The starting design is a 76-residue helical minibinder that lays its first two helices against a regulatory ArsR family protein from Thermomonospora umbrina. The target sequence may represent just one domain of that protein.

Target: MRELDVRLLEGEELSNQERARRLVPKLKALADEHRVVLALLLAERPRTVKELQEATGLSQTLISHHLKPLREQALVKVMPRGRSNVYALCCEEFGTPVRWLASLAALTPEGAQACCLSEDEEVGPDV

Starting design: QPEIDWANFDDESWLALEDYMDDLFELVIGKDSPVYNELDSLFDELYDAAEDGDIATMRRLYDEAVALVEDFLANQ

A model of the two together, with the target as the first chain:
Amino acid sequence: MRELDVRLLEGEELSNQERARRLVPKLKALADEHRVVLALLLAERPRTVKELQEATGLSQTLISHHLKPLREQALVKVMPRGRSNVYALCCEEFGTPVRWLASLAALTPEGAQACCLSEDEEVGPDV
Amino acid sequence: QPEIDWANFDDESWLALEDYMDDLFELVIGKDSPVYNELDSLFDELYDAAEDGDIATMRRLYDEAVALVEDFLANQ
Repeated sequence: MRELDVRLLEGEELSNQERARRLVPKLKALADEHRVVLALLLAERPRTVKELQEATGLSQTLISHHLKPLREQALVKVMPRGRSNVYALCCEEFGTPVRWLASLAALTPEGAQACCLSEDEEVGPDV
Repeated sequence: QPEIDWANFDDESWLALEDYMDDLFELVIGKDSPVYNELDSLFDELYDAAEDGDIATMRRLYDEAVALVEDFLANQ
């Protein structure tokens, strides 16, 4: 009985509404070409704003402006170093919404059936 | 405008300052004006001063940036 009750409680998943509520602010934070480039650079290694400036050619102010939404959504973290900041991609917080989006893009069996049937997709006895 | 404790400048002070610097920058983003270029230059120097731990220079540059934006808004 206890193991069944725990299994039933643990089997509950977030509703689609709850998933969307958690995902949308992070998508909004990433919905900018500069912010995606910054995230990709931070995925390589932690960097200061000056190092990001060297990699992008953007001003330090514009980089900091774009890092702000990423930091507010916990997609990046700031690690003070003296009076400067080292920014790093928060792999855990970044990974969760990416994995949710990837399940859409990977076209779960249900999604592939609903959205994308290509002529090359065969149902035949190719076993 | 945030209350910055310049005498005991810490990580919280820097986050508050950086946040307000962005608020000021947003007032001039997309303007065809010398104000955008001048503010961008002041903030670039402020970022360099922050890396050097030069709080006095940070404070001076911040005060100049605020005055620049206030003057810009007054002459709209």

Both binder helices rest on the target helix bearing Gln60, Thr61, Ser64, His65 and Lys68, with acidic side chains pairing with the target's Lys50 and Lys68. One end of the binder also reaches the target's loop and strands around Arg83 and Asn85.

All structures and outcomes here are computed, so a higher score is a prediction and not a measured affinity. Each trial mutates the parent, the best design so far.

## Trial 1: positions 51 and 53

Mutating glutamate 51 to lysine and glycine 53 to methionine scores below the parent. In the parent, Glu51 of helix 2 rests on the target's Ser84, and loop residue Gly53 grazes its Arg83. The variant cannot be placed reliably. A lysine near the target's positive charges may be unwelcome, though either mutation could be responsible.

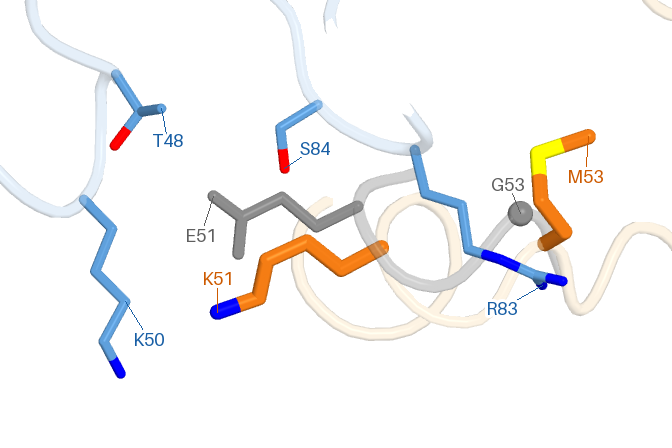
Glutamate 51 to lysine and glycine 53 to methionine near the target's Lys50, Arg83 and Ser84, with old side chains gray, new ones orange and target residues blue. Dashes in these pictures mark polar contacts in a single prediction; some don't hold up in repeat predictions, and the text doesn't count them.

## Trial 2: positions 18 and 25

With glutamate 18 to arginine and phenylalanine 25 to tryptophan, both in helix 1, the design scores below the parent. Glu18 hydrogen-bonds to the target's Ser64 and Tyr87, while Phe25 lies against its Thr61, Leu62 and His65. No dependable pose emerges, perhaps because of the reversed charge or the larger ring.

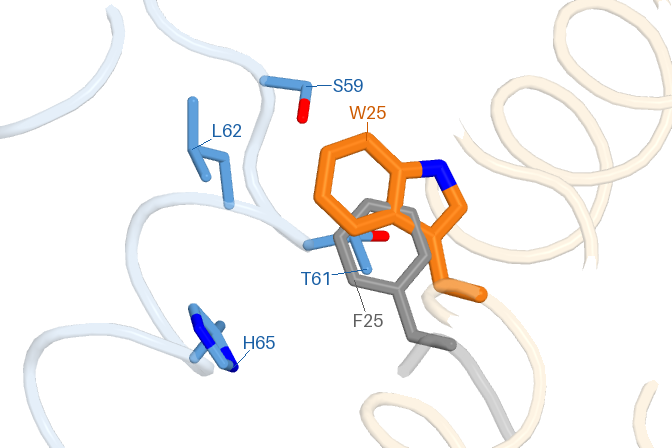
Phenylalanine 25 to tryptophan beside the target's Thr61, Leu62 and His65.

## Trial 3: positions 11 and 40

Aspartate 11 to asparagine and aspartate 40 to glutamate score above the parent, and both carry forward. Asn11 keeps the contact with the target's Pro80. In helix 2, the longer Glu40 retains a hydrogen bond to the target's Ser59, packs against Ser59 and Thr61, and bonds to Thr61 through backbone. The binder's Asp44 gains bonds to Thr61 while losing some contact with Gln60, and Phe25 leaves the target's Leu62. A better fit around Thr61 may explain the gain.

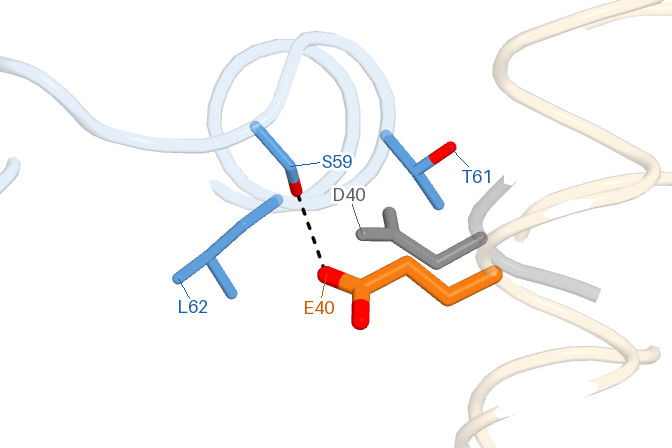
Aspartate 40 to glutamate beside the target's Ser59, Thr61 and Leu62.

## Trial 4: positions 47 and 53

Tyrosine 47 to isoleucine, paired with glycine 53 to alanine, scores far below the parent. Tyr47 in helix 2 covers the target's Gln60 and Ser64 and hydrogen-bonds to the latter. The variant's placement is uncertain. Isoleucine may be a poor substitute for a flat ring, or the loop may need glycine's flexibility.

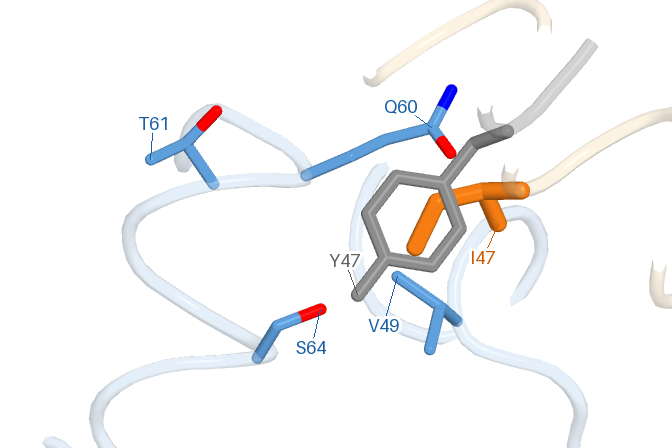
Tyrosine 47 to isoleucine near the target's Gln60, Thr61 and Ser64.

## Trial 5: positions 47 and 55

The score falls far below the parent's with tyrosine 47 to glutamine and isoleucine 55 to tryptophan. No reliable complex is predicted. Glutamine can hydrogen-bond but lacks the ring's broad face, and tryptophan adds bulk in helix 3, where Ile55 only brushes the target's Arg83.

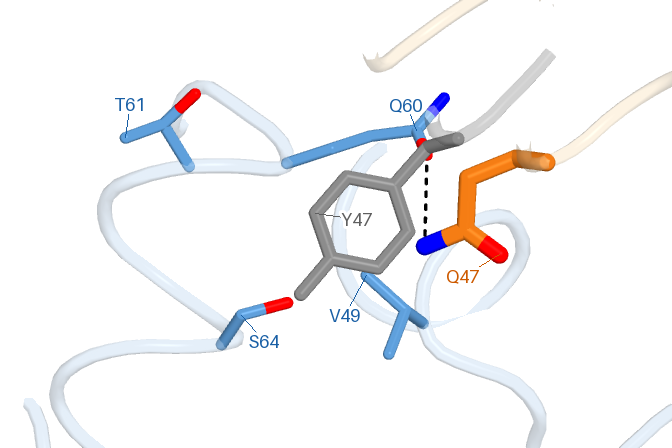
Tyrosine 47 to glutamine near the target's Gln60, Thr61 and Ser64.

## Trial 6: positions 21 and 47

A variant with methionine 21 to isoleucine and tyrosine 47 to phenylalanine scores above the parent and replaces it. Position 21 has no consistent target contact either way. Phe47 gives up the hydrogen bond to the target's Ser64 but packs across Gln60, Thr61 and Ser64, suggesting that the ring matters more than the hydroxyl. The binder's Phe25 regains the target's Leu62, while Glu51 and Asp52 bond to the target's Ser84 and Arg83 respectively.

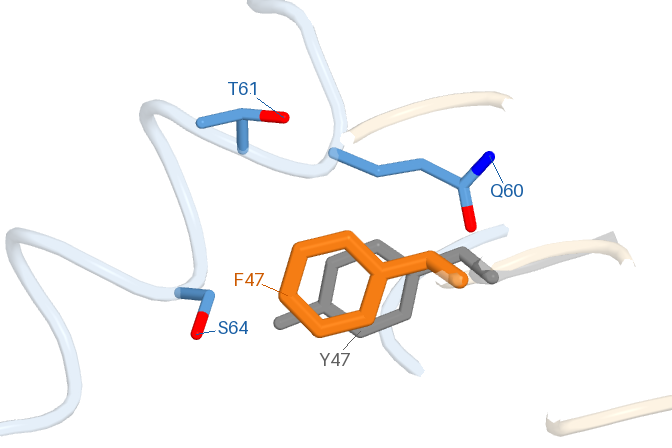
Tyrosine 47 to phenylalanine against the target's Gln60, Thr61 and Ser64.

## Trial 7: positions 15 and 18

Leucine 15 to glutamine and glutamate 18 to glutamine together score above the parent and are kept. Gln15 just reaches the target's Arg71, where leucine had no lasting contact. Gln18, whose amide can donate as well as accept hydrogen bonds, switches from the target's Ser64 to Asn85. The binder's Trp14 and Ala50 now pack on the target's Arg83, with Trp14 also bonding to its backbone, which may outweigh the loss of Asp52's bond there.

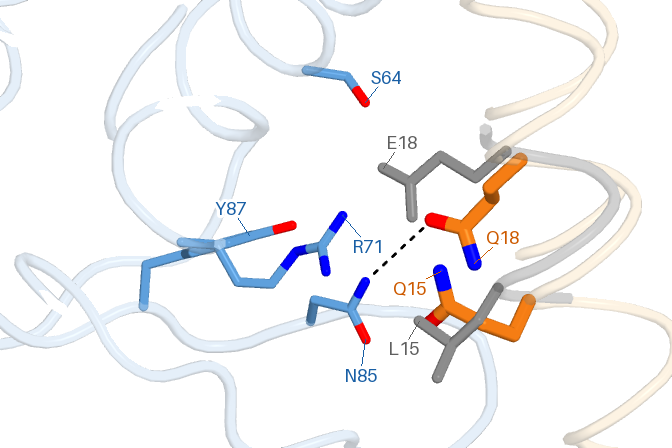
Leucine 15 and glutamate 18 to glutamine near the target's Ser64, Arg71, Asn85 and Tyr87.

## Trial 8: positions 7 and 14

Alanine 7 to asparagine with tryptophan 14 to glutamate scores far below the parent. Loop position 7 stays off the interface. Glu14 in helix 1 keeps neither of tryptophan's contacts with the target's Arg83, and the binder's Gln18 and Ala50 lose their partners too. The arginine seems better served here by an indole than by an opposite charge.

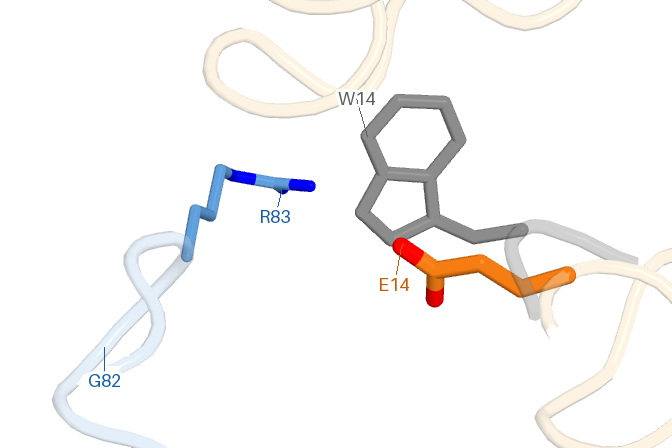
Tryptophan 14 to glutamate beside the target's Gly82 and Arg83.

## Trial 9: positions 40 and 51

Combining glutamate 40 to histidine with glutamate 51 to leucine puts the score far below the parent's. The parent's glutamates hydrogen-bond to the target's Ser59 and Ser84, and the variant has no trustworthy pose. Removing two acids facing a basic surface may be costly.

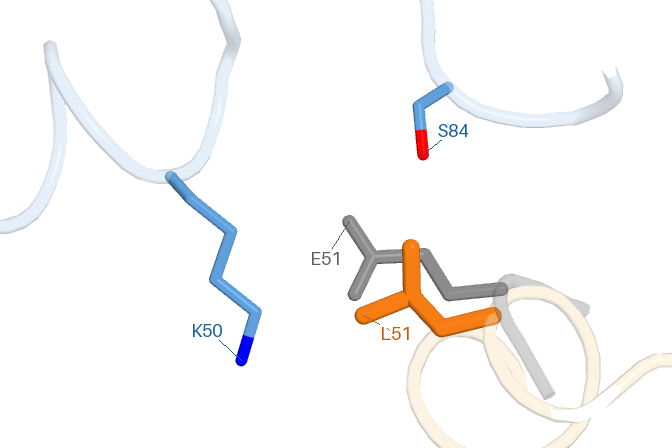
Glutamate 51 to leucine near the target's Lys50 and Ser84, with the variant overlaid on the parent's pose.

## Trial 10: positions 43 and 47

Phenylalanine 43 to tyrosine and phenylalanine 47 to isoleucine score far below the parent. Both original rings pack on the target's Thr61. The variant cannot be positioned with confidence, so an added hydroxyl and a lost ring both remain suspects.

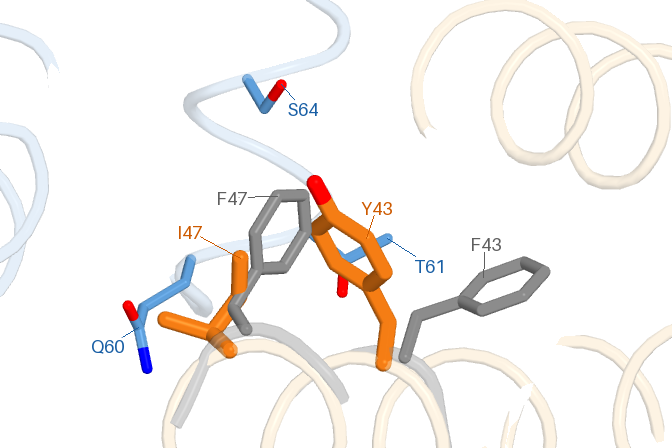
Phenylalanine 43 to tyrosine and phenylalanine 47 to isoleucine near the target's Gln60, Thr61 and Ser64, overlaid on the parent's pose.

## Trial 11: positions 13 and 22

With serine 13 to leucine and aspartate 22 to serine, the design scores above the parent and becomes the new one. Position 13 remains clear of the target. Ser22 in helix 1 gives up aspartate's packing and its salt bridge to the target's Lys68, but keeps a hydrogen bond to His65 and adds another through backbone. The binder's Asp19 now packs on Lys68 and Gln15 bonds to the target's Asn85, though Glu51 loses its bond. The smaller residue may let the helix settle more comfortably.

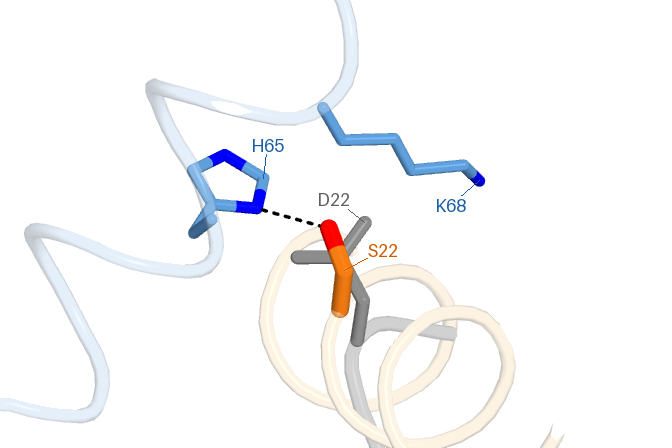
Aspartate 22 to serine beside the target's His65 and Lys68.

## Trial 12: positions 25 and 47

Phenylalanine 25 to valine plus phenylalanine 47 to leucine scores far below the parent. The two rings together span the target helix from Gln60 to His65. Smaller aliphatic groups probably cover too little of it, and the prediction yields no credible pose.

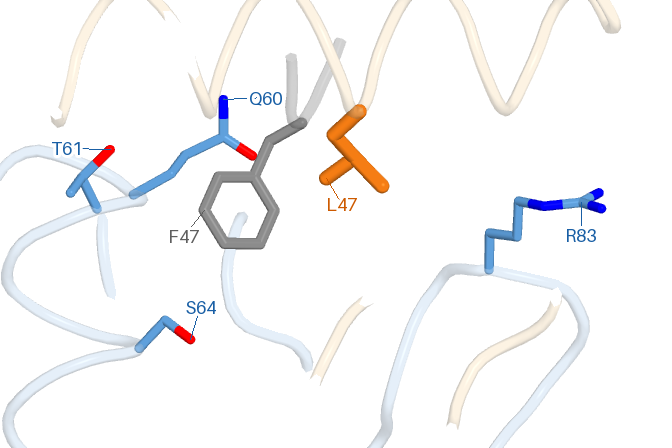
Phenylalanine 47 to leucine near the target's Gln60, Thr61 and Ser64, overlaid on the parent's pose.

## Trial 13: positions 10 and 15

After aspartate 10 to isoleucine and glutamine 15 to leucine, the score is far below the parent's. Loop residue Asp10 has no regular target partner, and leucine cannot replace Gln15's hydrogen bond to the target's Asn85. Yet earlier parents carried Leu15, so these contacts do not fully explain why placement becomes unreliable.

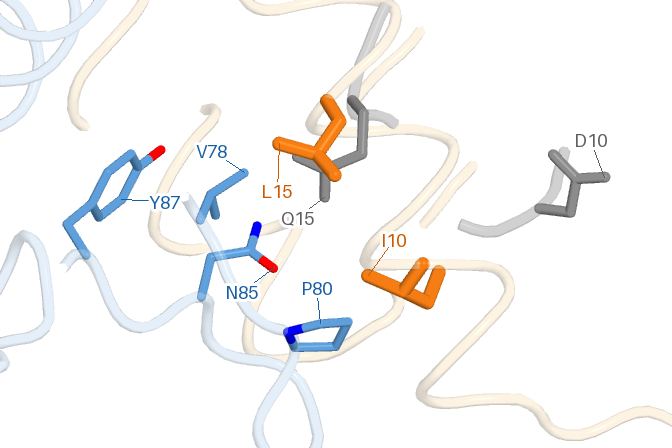
Aspartate 10 to isoleucine and glutamine 15 to leucine near the target's Val78, Pro80 and Asn85.

## Trial 14: positions 26 and 47

Glutamate 26 to histidine with phenylalanine 47 to leucine scores below the parent. His26 still packs on the target's His65, but Leu47 touches only Gln60, leaving Thr61 and Ser64. That reduced coverage is the likelier cost, even though the binder's Glu51 recovers its hydrogen bond.

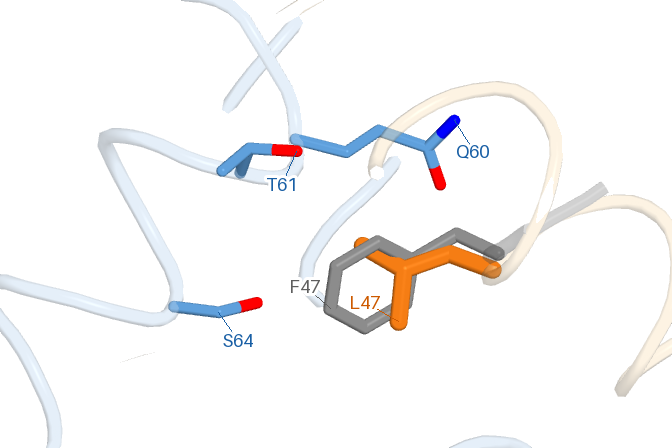
Phenylalanine 47 to leucine beside the target's Gln60, Thr61 and Ser64.

## Trial 15: positions 9 and 47

The pairing of phenylalanine 9 to lysine and phenylalanine 47 to methionine scores far below the parent. Its pose is unresolved. Lysine brings positive charge to a loop position that skims the target's Arg83, and flexible methionine may not reproduce the ring's packing.

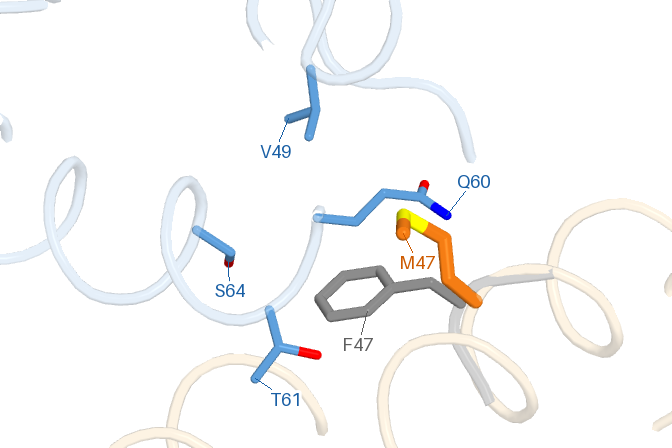
Phenylalanine 47 to methionine near the target's Gln60, Thr61 and Ser64, overlaid on the parent's pose.

## Trial 16: positions 25 and 29

Phenylalanine 25 to valine and isoleucine 29 to threonine leave the score far below the parent's. Val25 keeps the target's His65 but no longer reaches Thr61 or Leu62, and loop residue Thr29 loses His65. The binder's distant Trp14 and Gln15 lose contacts too, suggesting that this hydrophobic patch steadies the whole helix.

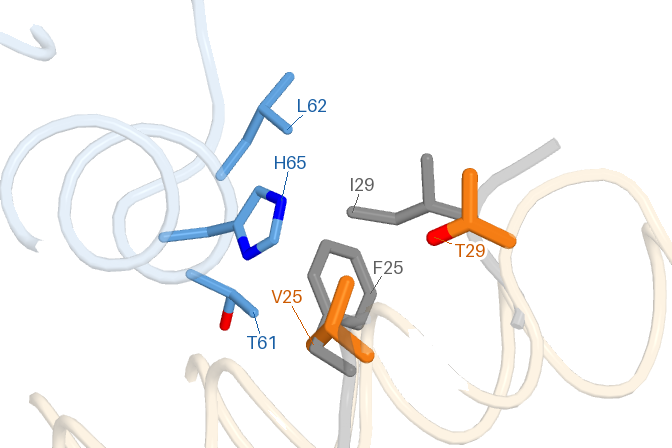
Phenylalanine 25 to valine and isoleucine 29 to threonine near the target's Thr61, Leu62 and His65.

## Trial 17: positions 15 and 47

Glutamine 15 to leucine, joined by phenylalanine 47 to leucine, scores below the parent. Leu15 trades a hydrogen bond with the target's Asn85 for packing on Val78, and Leu47 again reaches only Gln60. The binder's Trp14 and Gln18 also let go of the target's Arg83 and Asn85, so the cost may be spread across both regions.

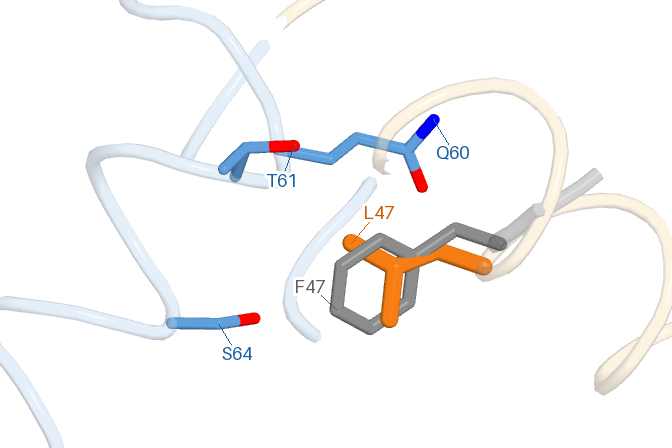
Phenylalanine 47 to leucine next to the target's Gln60, Thr61 and Ser64.

## Trial 18: positions 43 and 50

With phenylalanine 43 to tyrosine and alanine 50 to glutamate, the design scores far below the parent. Tyr43 still packs on the target's Thr61. Glu50 makes only glancing contact with the target's Arg83, which the binder's Trp14 also leaves, while Gln15 moves from the target's Asn85 to Arg71. Glutamate may crowd the arginine, though the new hydroxyl could contribute.

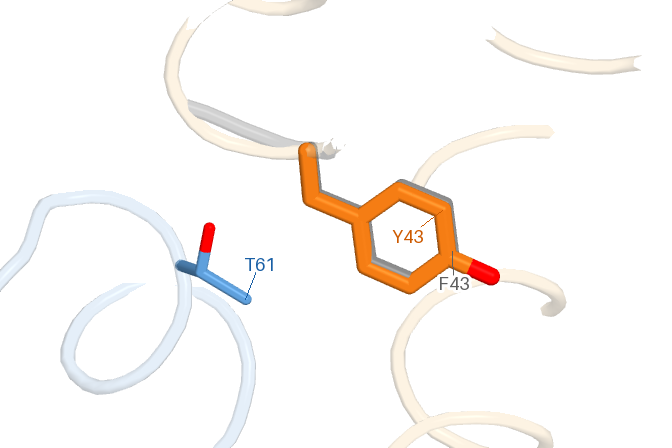
Phenylalanine 43 to tyrosine beside the target's Thr61.

## Trial 19: positions 29 and 44

Isoleucine 29 to methionine and aspartate 44 to methionine score far below the parent, with no convincing pose. Ile29 packs on the target's His65, while Asp44 bonds to the backbone of its Gln60 and Thr61. A carboxylate suits the exposed backbone amides at the start of a helix, a role methionine is unlikely to fill.

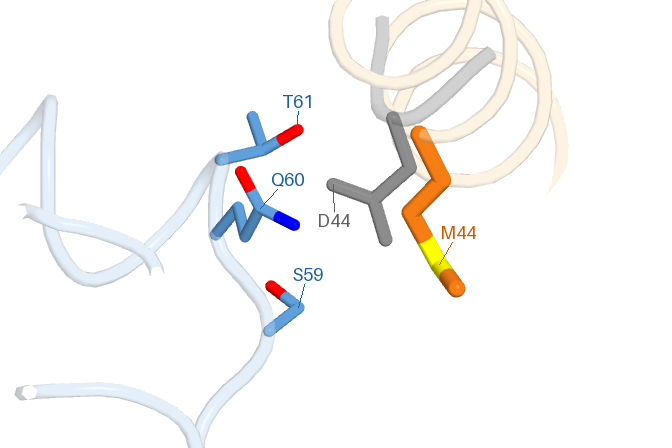
Aspartate 44 to methionine near the target's Ser59, Gln60 and Thr61.

## What this target wants

The best design comes from trial 11 and carries the mutations of trials 3, 6, 7 and 11. It scores far above the start, with a confidently predicted interface.

Final design: QPEIDWANFDNELWQALQDYISDLFELVIGKDSPVYNELESLFDELFDAAEDGDIATMRRLYDEAVALVEDFLANQ

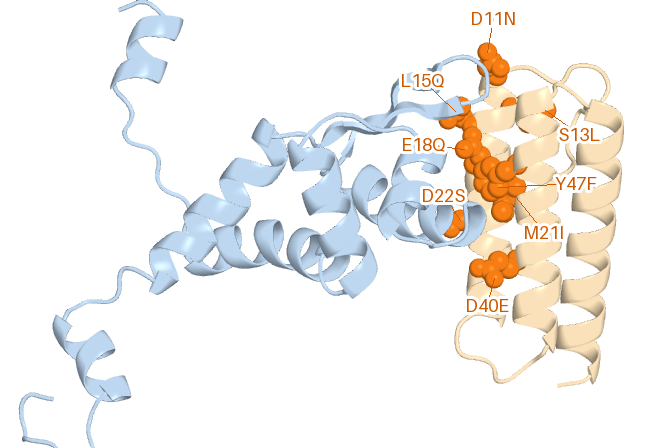
The final complex, with the target pale blue, the binder pale orange and side chains that differ from the start as orange spheres.

Mutations came in pairs, so individual preferences are inferences. The predictions favor phenylalanines at binder positions 25, 43 and 47 around the target's Thr61, with Ile29 against its His65. Position 47 has the most evidence: every variant without an aromatic ring there scores below its parent.

Around this core, they favor Glu40 and Asp44 bonding to the target's Ser59 to Thr61, a small polar Ser22 at its His65, and glutamines 15 and 18 at its Asn85. The target's Arg83 appears to suit tryptophan at binder position 14 and a small residue at 50. The binder's Asp19, Asp23 and Asp48 supply salt bridges to the target's Arg71, Lys68 and Lys50 respectively.

The predictions argue against shrinking the core rings, replacing hydrogen-bonding acids with hydrophobic groups, or adding positive charge near this basic surface. Nor is an acid automatically favored beside Arg83, where packing seems to count for more than charge.